User: The target is the SUKH-4 immunity protein from an unclassified Streptomyces, possibly a single domain of it.

Target sequence: MNDIVRWRADRAGVVSDVPARRFLLDHGLPESTILFEADREPSEVFSTEIGDEILRIGSFDDDFDFFLDVGTGEVLFGTDRDPEPVFANTSLSAFVACVRWVDAEFPFYSSSDDTQVKWAAGQQAREVLRSVDLACIEAPEGFWTSFAHDVAIGDYYEGSS

Starting minibinder: RRRNRKENLEDLVEELMRKFPGNPEIMEKLEEFREKLEAIPDSEFGREFIEEFLRLYEEILSA

This is the structural model for those sequences.
Amino acid sequence: MNDIVRWRADRAGVVSDVPARRFLLDHGLPESTILFEADREPSEVFSTEIGDEILRIGSFDDDFDFFLDVGTGEVLFGTDRDPEPVFANTSLSAFVACVRWVDAEFPFYSSSDDTQVKWAAGQQAREVLRSVDLACIEAPEGFWTSFAHDVAIGDYYEGSS
Amino acid sequence: RRRNRKENLEDLVEELMRKFPGNPEIMEKLEEFREKLEAIPDSEFGREFIEEFLRLYEEILSA
């Protein structure tokens, strides 16, 4: 059973992108998954160096953040130390589908499985992610590209989460 | 404890070296990569090493 953090109208009102605002109101974000923990409290919109307006929506592993571009509805990933966050997904619905798929699939292997098994799991993850959101895998320095690389080298074994 | 990504790569390289002992070009590339990994401290390990390993593995698969 997975809990959901749905946004109320006053919280979602800062999101000018209509599909993203509707998604937050109608569907919400998963409260806690392997890759994503949703913020329960609203955060403030801030500007990146290139002028995008973004808003933190949750975190990965306490040290990394996911952001929503309030104007485009794109999901971004980064830290408070990065000058610019990297691309994750074209939309919230794609992002949630990807993180839920990871929850359903994990663990991808045993830590003792051989290189070929781990590499194949990474390629299969890439193909699934591509089928959900082509752009998330085409971004060479994006979040999901890095994730698929980490799967391919055995980082997502039983007991790692 | 949870193994770090550098340790994961070191294990993968050693496994591949066991699988391809009769191919000197592959063995040389794997040995060079292993020595590079062993030389770096954990604080300098990053995604570029993962990408290099994956490119090397793809070369091995295509040979």

Reply: All the structures and effects discussed here are computed from models of the binding interface, not measured.

User: What does E51→I do, in the binder's third helix?

Reply: Predicted binding is greatly reduced. E51 lies against the target's H149, but with isoleucine the model cannot place the binder reliably. That single contact does not explain so large a loss. The starting sequence remains the working design.

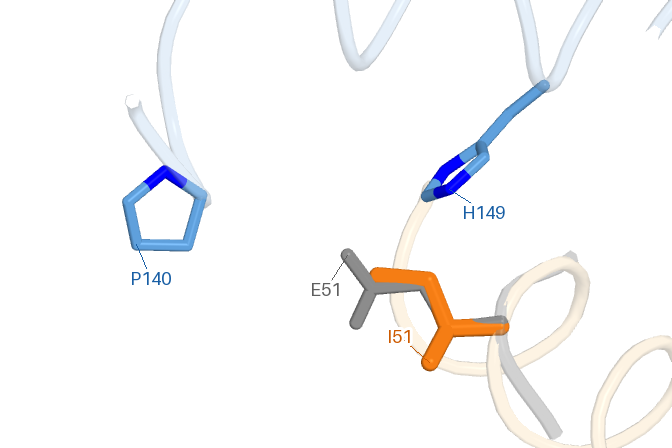
E51→I near target P140 and H149, overlaid on the earlier pose, with the old side chain gray, the new one orange and target residues blue. In every panel, a dashed line is a polar contact in that particular model; the text goes by what most predictions agree on, which may be fewer bonds.

User: What about E15→Y, in the first helix?

Reply: Predicted binding is weaker, so E15 stays. The glutamate hydrogen-bonds to the target's T115 and its backbone, despite sitting near the like-charged D114. The tyrosine variant has no dependable pose; a bulky ring may be unable to reproduce those bonds.

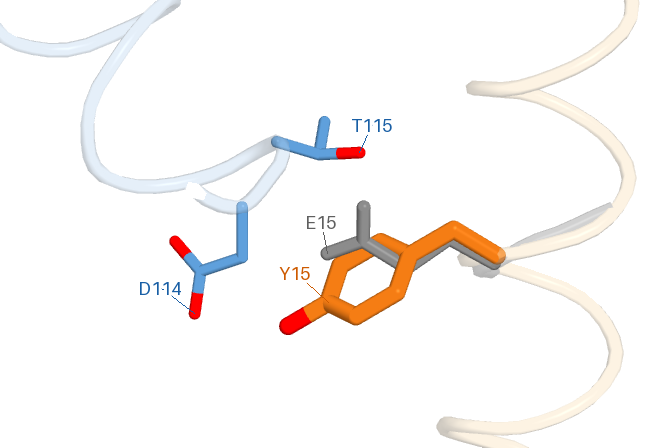
E15→Y beside target D114 and T115, overlaid on the earlier pose.

User: Suppose R5→M, L16→R, R47→N and I50→N are made together.

Reply: The set is predicted to be strongly deleterious and is dropped. It alters R5's salt bridge to target D150, L16's contact with T115, R47's hydrogen bonds to P140, E141 and S146, and I50's packing against H149 and I153. No reliable complex emerges, and the blame cannot be divided.

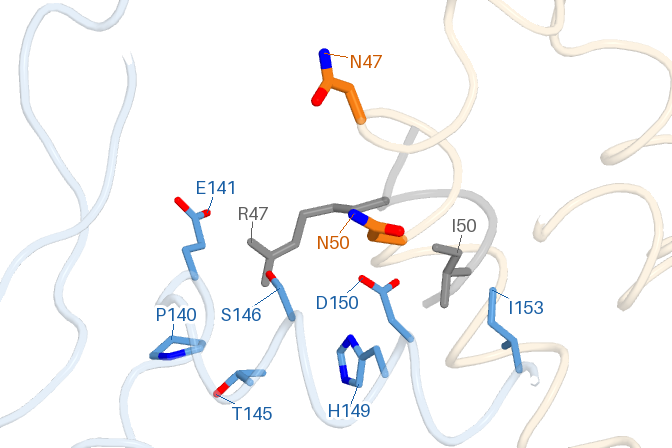
R47→N and I50→N with target P140, E141, S146, H149 and I153, overlaid on the earlier pose.

User: How does E15→D fare?

Reply: It gives a large predicted gain and enters the working design. Aspartate keeps the hydrogen bonds to target T115, though it is still near D114's negative charge. The binder's L12 backbone now bonds to T115 and F53 rests against it, while R47 loses its bond to the target's E141 backbone. The shorter side chain probably lets the binder settle closer around T115.

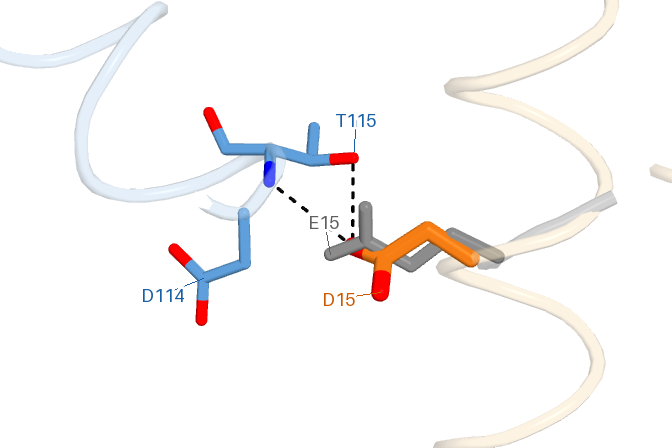
E15→D beside target D114 and T115.

User: Next are R5→Y, F53→Y, Y57→F and E58→Q.

Reply: Predicted binding is reduced, and none is kept. Y5 trades the salt bridge with target D150 for hydrogen bonds to D150 and D155. Residue 53 shifts from target T115 to I153, while F57 and Q58 keep their partners, including W119. The binder's R2 also loses its bonds to the D155 and S160 backbones. The lost charge pair may matter, but it is not tested alone here.

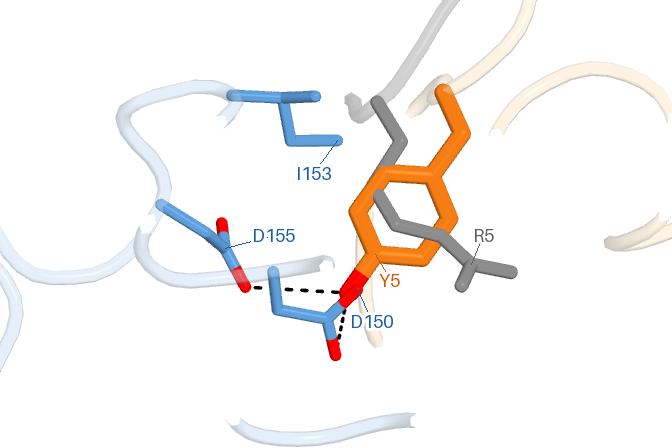
R5→Y with target D150, I153 and D155.

User: And L12→V, L16→R, R47→K and F53→R?

Reply: This brings a large predicted loss, leaving the working design as it is. L12, L16 and F53 all touch target T115, and R47 bonds to P140 and S146. The variant's placement is uncertain, but crowding arginines into the largely nonpolar surroundings of T115 is one plausible cost.

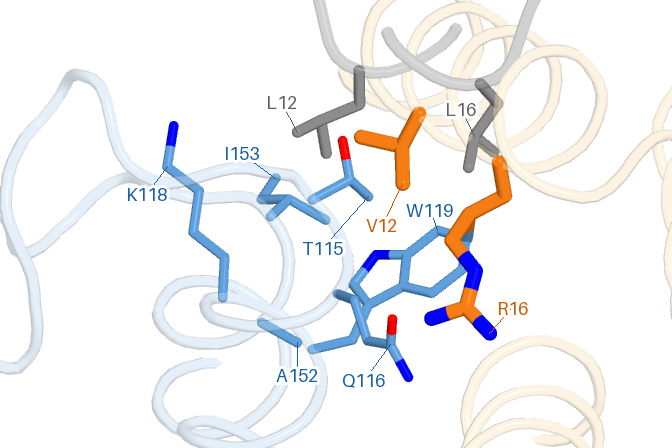
L12→V and L16→R near target T115, K118, W119 and I153.

User: What happens with L16→A, L54→M and E58→G?

Reply: Predicted binding is much weaker, so these are discarded. A16 hardly reaches target T115, and G58 all but loses W119. M54 keeps A152 but leaves H149 for W119, and the binder's R2 and L9 lose contacts too. Thinner packing is a likely contributor, and glycine may also loosen the helix.

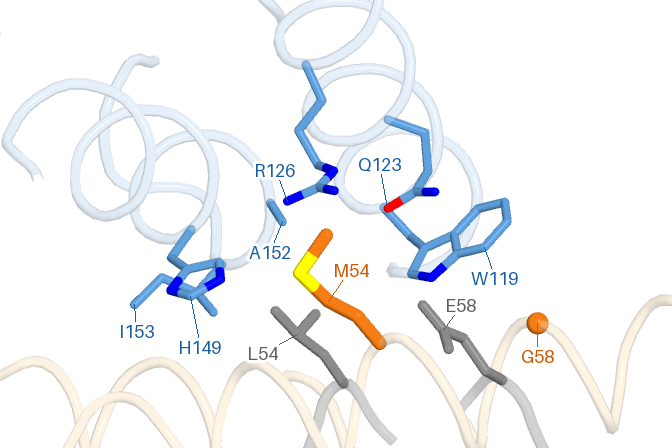
L54→M and E58→G near target W119, H149 and A152.

User: What of D15→E with K29→L and I40→V?

Reply: The combination is predicted to be highly deleterious, and D15 stays. Binder positions 29 and 40 make no lasting target contact before or after. Glutamate still bonds to target T115, but the L12 backbone bond to it disappears and R2's bonds rearrange. This mirrors the earlier E15→D result and points to side-chain length, although the other mutations could contribute.

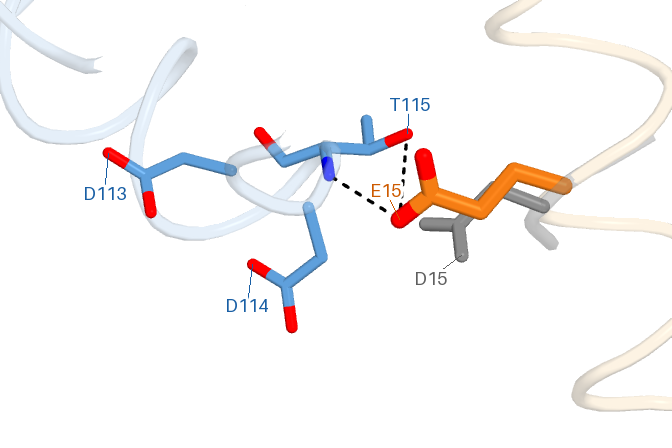
D15→E beside target D113, D114 and T115.

User: What does R47→L do alone?

Reply: Predicted binding falls sharply, so arginine is retained. R47 hydrogen-bonds to the target's S146 and P140 backbone and lies against E141. Leucine merely touches H149, and the binder's R2 loses its bond to S160. This polar patch seems to need a long hydrogen-bond donor.

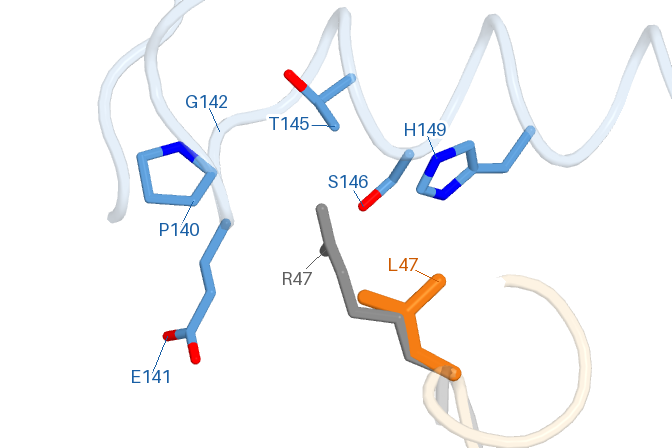
R47→L near target P140, E141, S146 and H149.

User: And L12→N, in the first helix?

Reply: Predicted binding is improved, and N12 joins the working design. It keeps leucine's backbone bond and packing with target T115, but exchanges nonpolar contact with I153 for a hydrogen bond to that residue's backbone. The binder's N8 also gains a bond to D155. A small amide apparently suits this spot because a target backbone group is within reach.

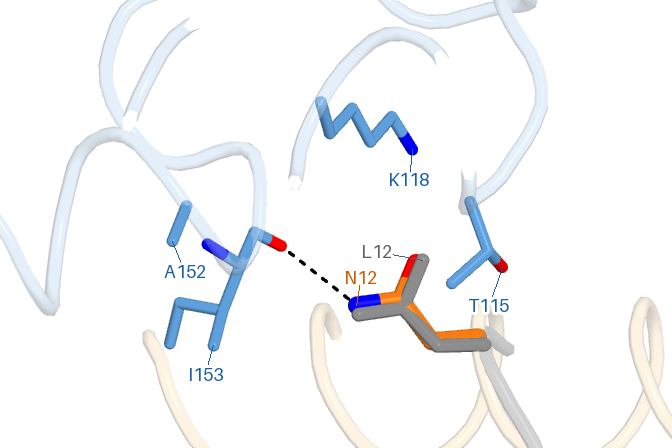
L12→N with target T115, K118, A152 and I153.

User: Now take N8→L, E14→A, E28→A and E51→I.

Reply: Together they are predicted to be beneficial, and all carry forward. L8 gives up a hydrogen bond to target D155 but spreads across I153, G154 and D155. Binder positions 14 and 28 stay off the interface, and I51 touches H149 as glutamate did. Broader packing or less negative charge facing an acidic target could help, but neither is isolated. E51→I alone gave a large predicted loss earlier, so its effect seems to depend on context.

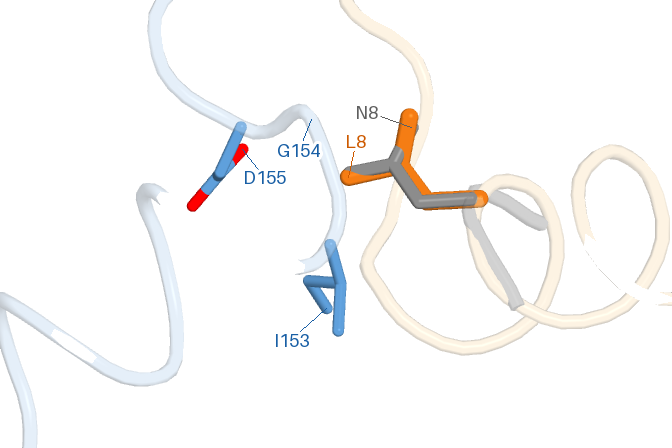
N8→L against target I153, G154 and D155.

User: How about L16→F?

Reply: It causes a large predicted loss and is set aside. Leucine sits against target T115, whereas the phenylalanine variant cannot be placed with confidence. Arginine and alanine here also belonged to losing sets, so the site may need a medium-sized aliphatic side chain.

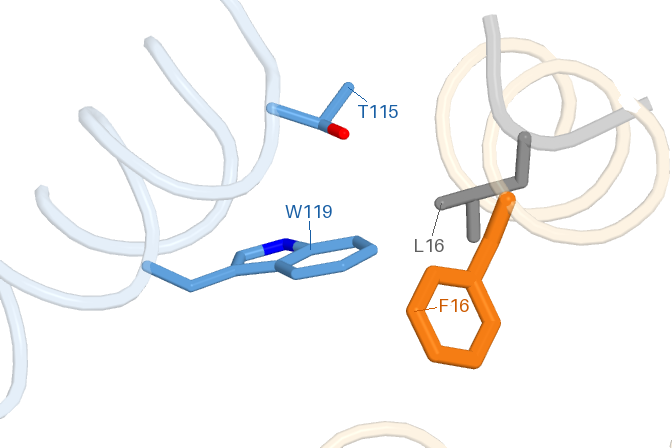
L16→F near target T115 and W119.

User: What follows from R5→M, I51→N, Y57→S and E58→V?

Reply: Predicted binding is far weaker, and the working design stands. The set removes the charge that pairs with target D150, changes the residue against H149, and shrinks both Y57 and E58, which cover W119. Y57 also touches T115 and bonds to Q116. Without a trustworthy pose, no one mutation can be singled out.

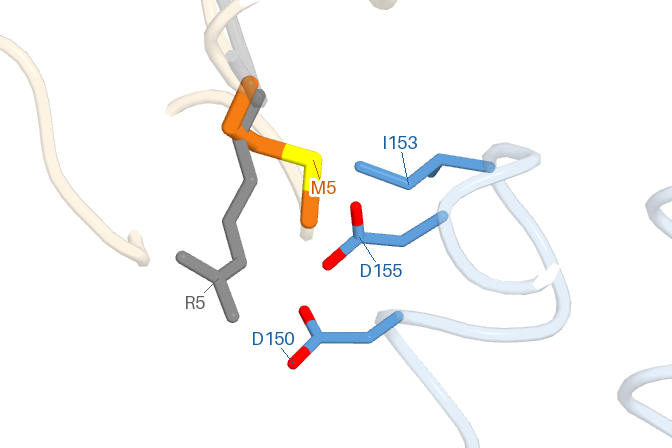
R5→M near target D150, I153 and D155, overlaid on the earlier pose.

User: Consider N4→R, R5→K and A63→I.

Reply: Predicted binding is stronger, and all three are adopted. K5 preserves the salt bridge to target D150 and the contact with I153, and now lies along D150 and D155 too. The binder's R3 gains contact with target Y157, while R2 stops packing against S160. R4 and I63 have no persistent contacts. Lysine's fit or the added positive charge may help, but the credit stays with the set.

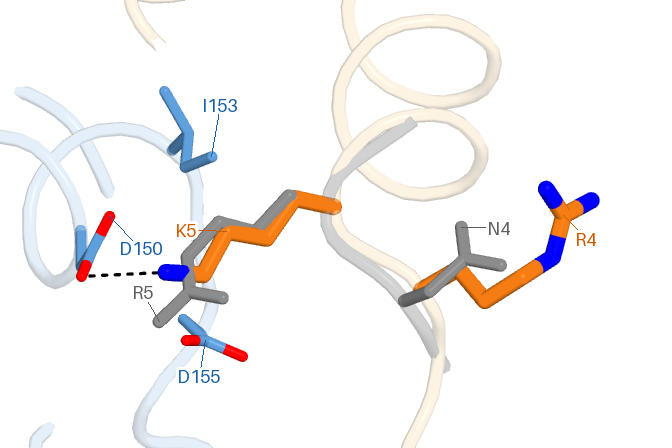
R5→K and N4→R near target D150, I153 and D155.

User: What does K5→M do by itself?

Reply: It is predicted to be deleterious, so lysine stays. Methionine touches the same target residues, D150, I153 and D155, but cannot form the salt bridge. The binder's R2 also loses its hold on D155 and S160, with R4 taking over at D155. Since K5's packing partners are preserved, the positive charge is probably what counts.

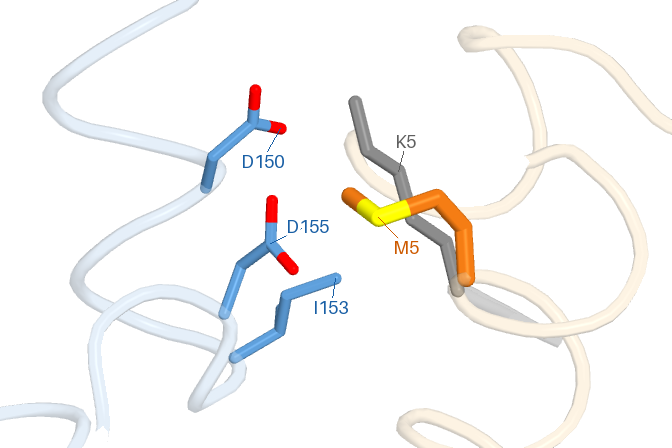
K5→M with target D150, I153 and D155.

User: And R2→G, R47→Y and I51→V?

Reply: Predicted binding is reduced, and they are not adopted. G2 loses arginine's links to target D155 and S160, although the binder's R4 steps in at D155. Y47 bonds to H149 and the S146 backbone but no longer to P140, and V51 only grazes H149. The binder's R3 also lets go of Y157. Any of these could contribute.

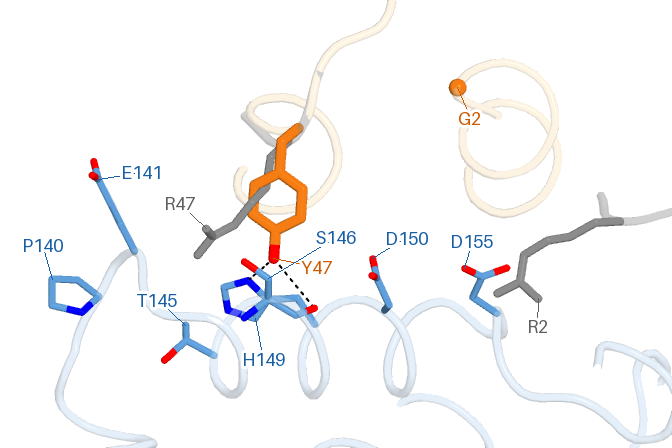
R47→Y and R2→G with target P140, S146, H149 and D155.

User: Which design is best overall?

Reply: The working design reached with N4→R, R5→K and A63→I, which also carries N8→L, L12→N, E14→A, E15→D, E28→A and E51→I. Its predicted binding is far stronger than the start's, and its interface is modelled with confidence.

Final sequence: RRRRKKELLEDNVADLMRKFPGNPEIMAKLEEFREKLEAIPDSEFGREFIIEFLRLYEEILSI

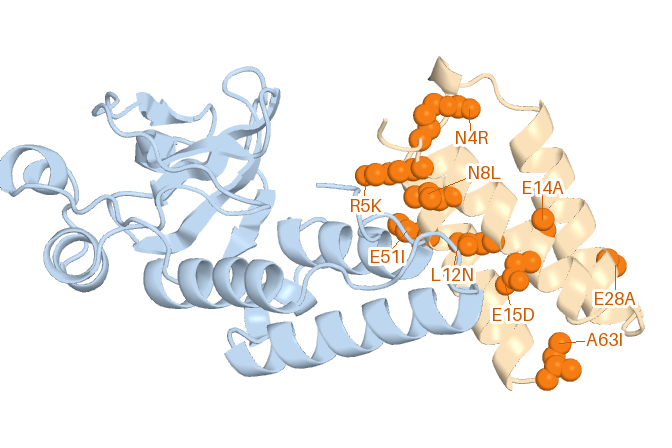
The whole final complex, with the target pale blue, the binder pale orange and side chains that differ from the start as orange spheres.

User: What does this target want from a binder?

Reply: The predictions favor a close fit around target T115: a short hydrogen-bonding aspartate at binder position 15, leucine at 16, F53 alongside, and asparagine at 12 reaching to the I153 backbone. They favor positive side chains facing the target's acidic residues, with K5 at D150, R2 at D155 and K19 at D114, and a long donor, R47, at P140, S146 and H149.

Nonpolar binder residues L8, L9, I50, I51 and L54 cover the target's H149 and I153, while Y57, E58 and L61 cover W119, though support for these comes mostly from contacts and combined mutations.

The clearest things to avoid, by these predictions, are a longer side chain at 15, an aromatic ring at 16, and nonpolar replacements for the charges at 5 and 47. Shrinking the side chains over W119 also looks unfavorable, with less certainty.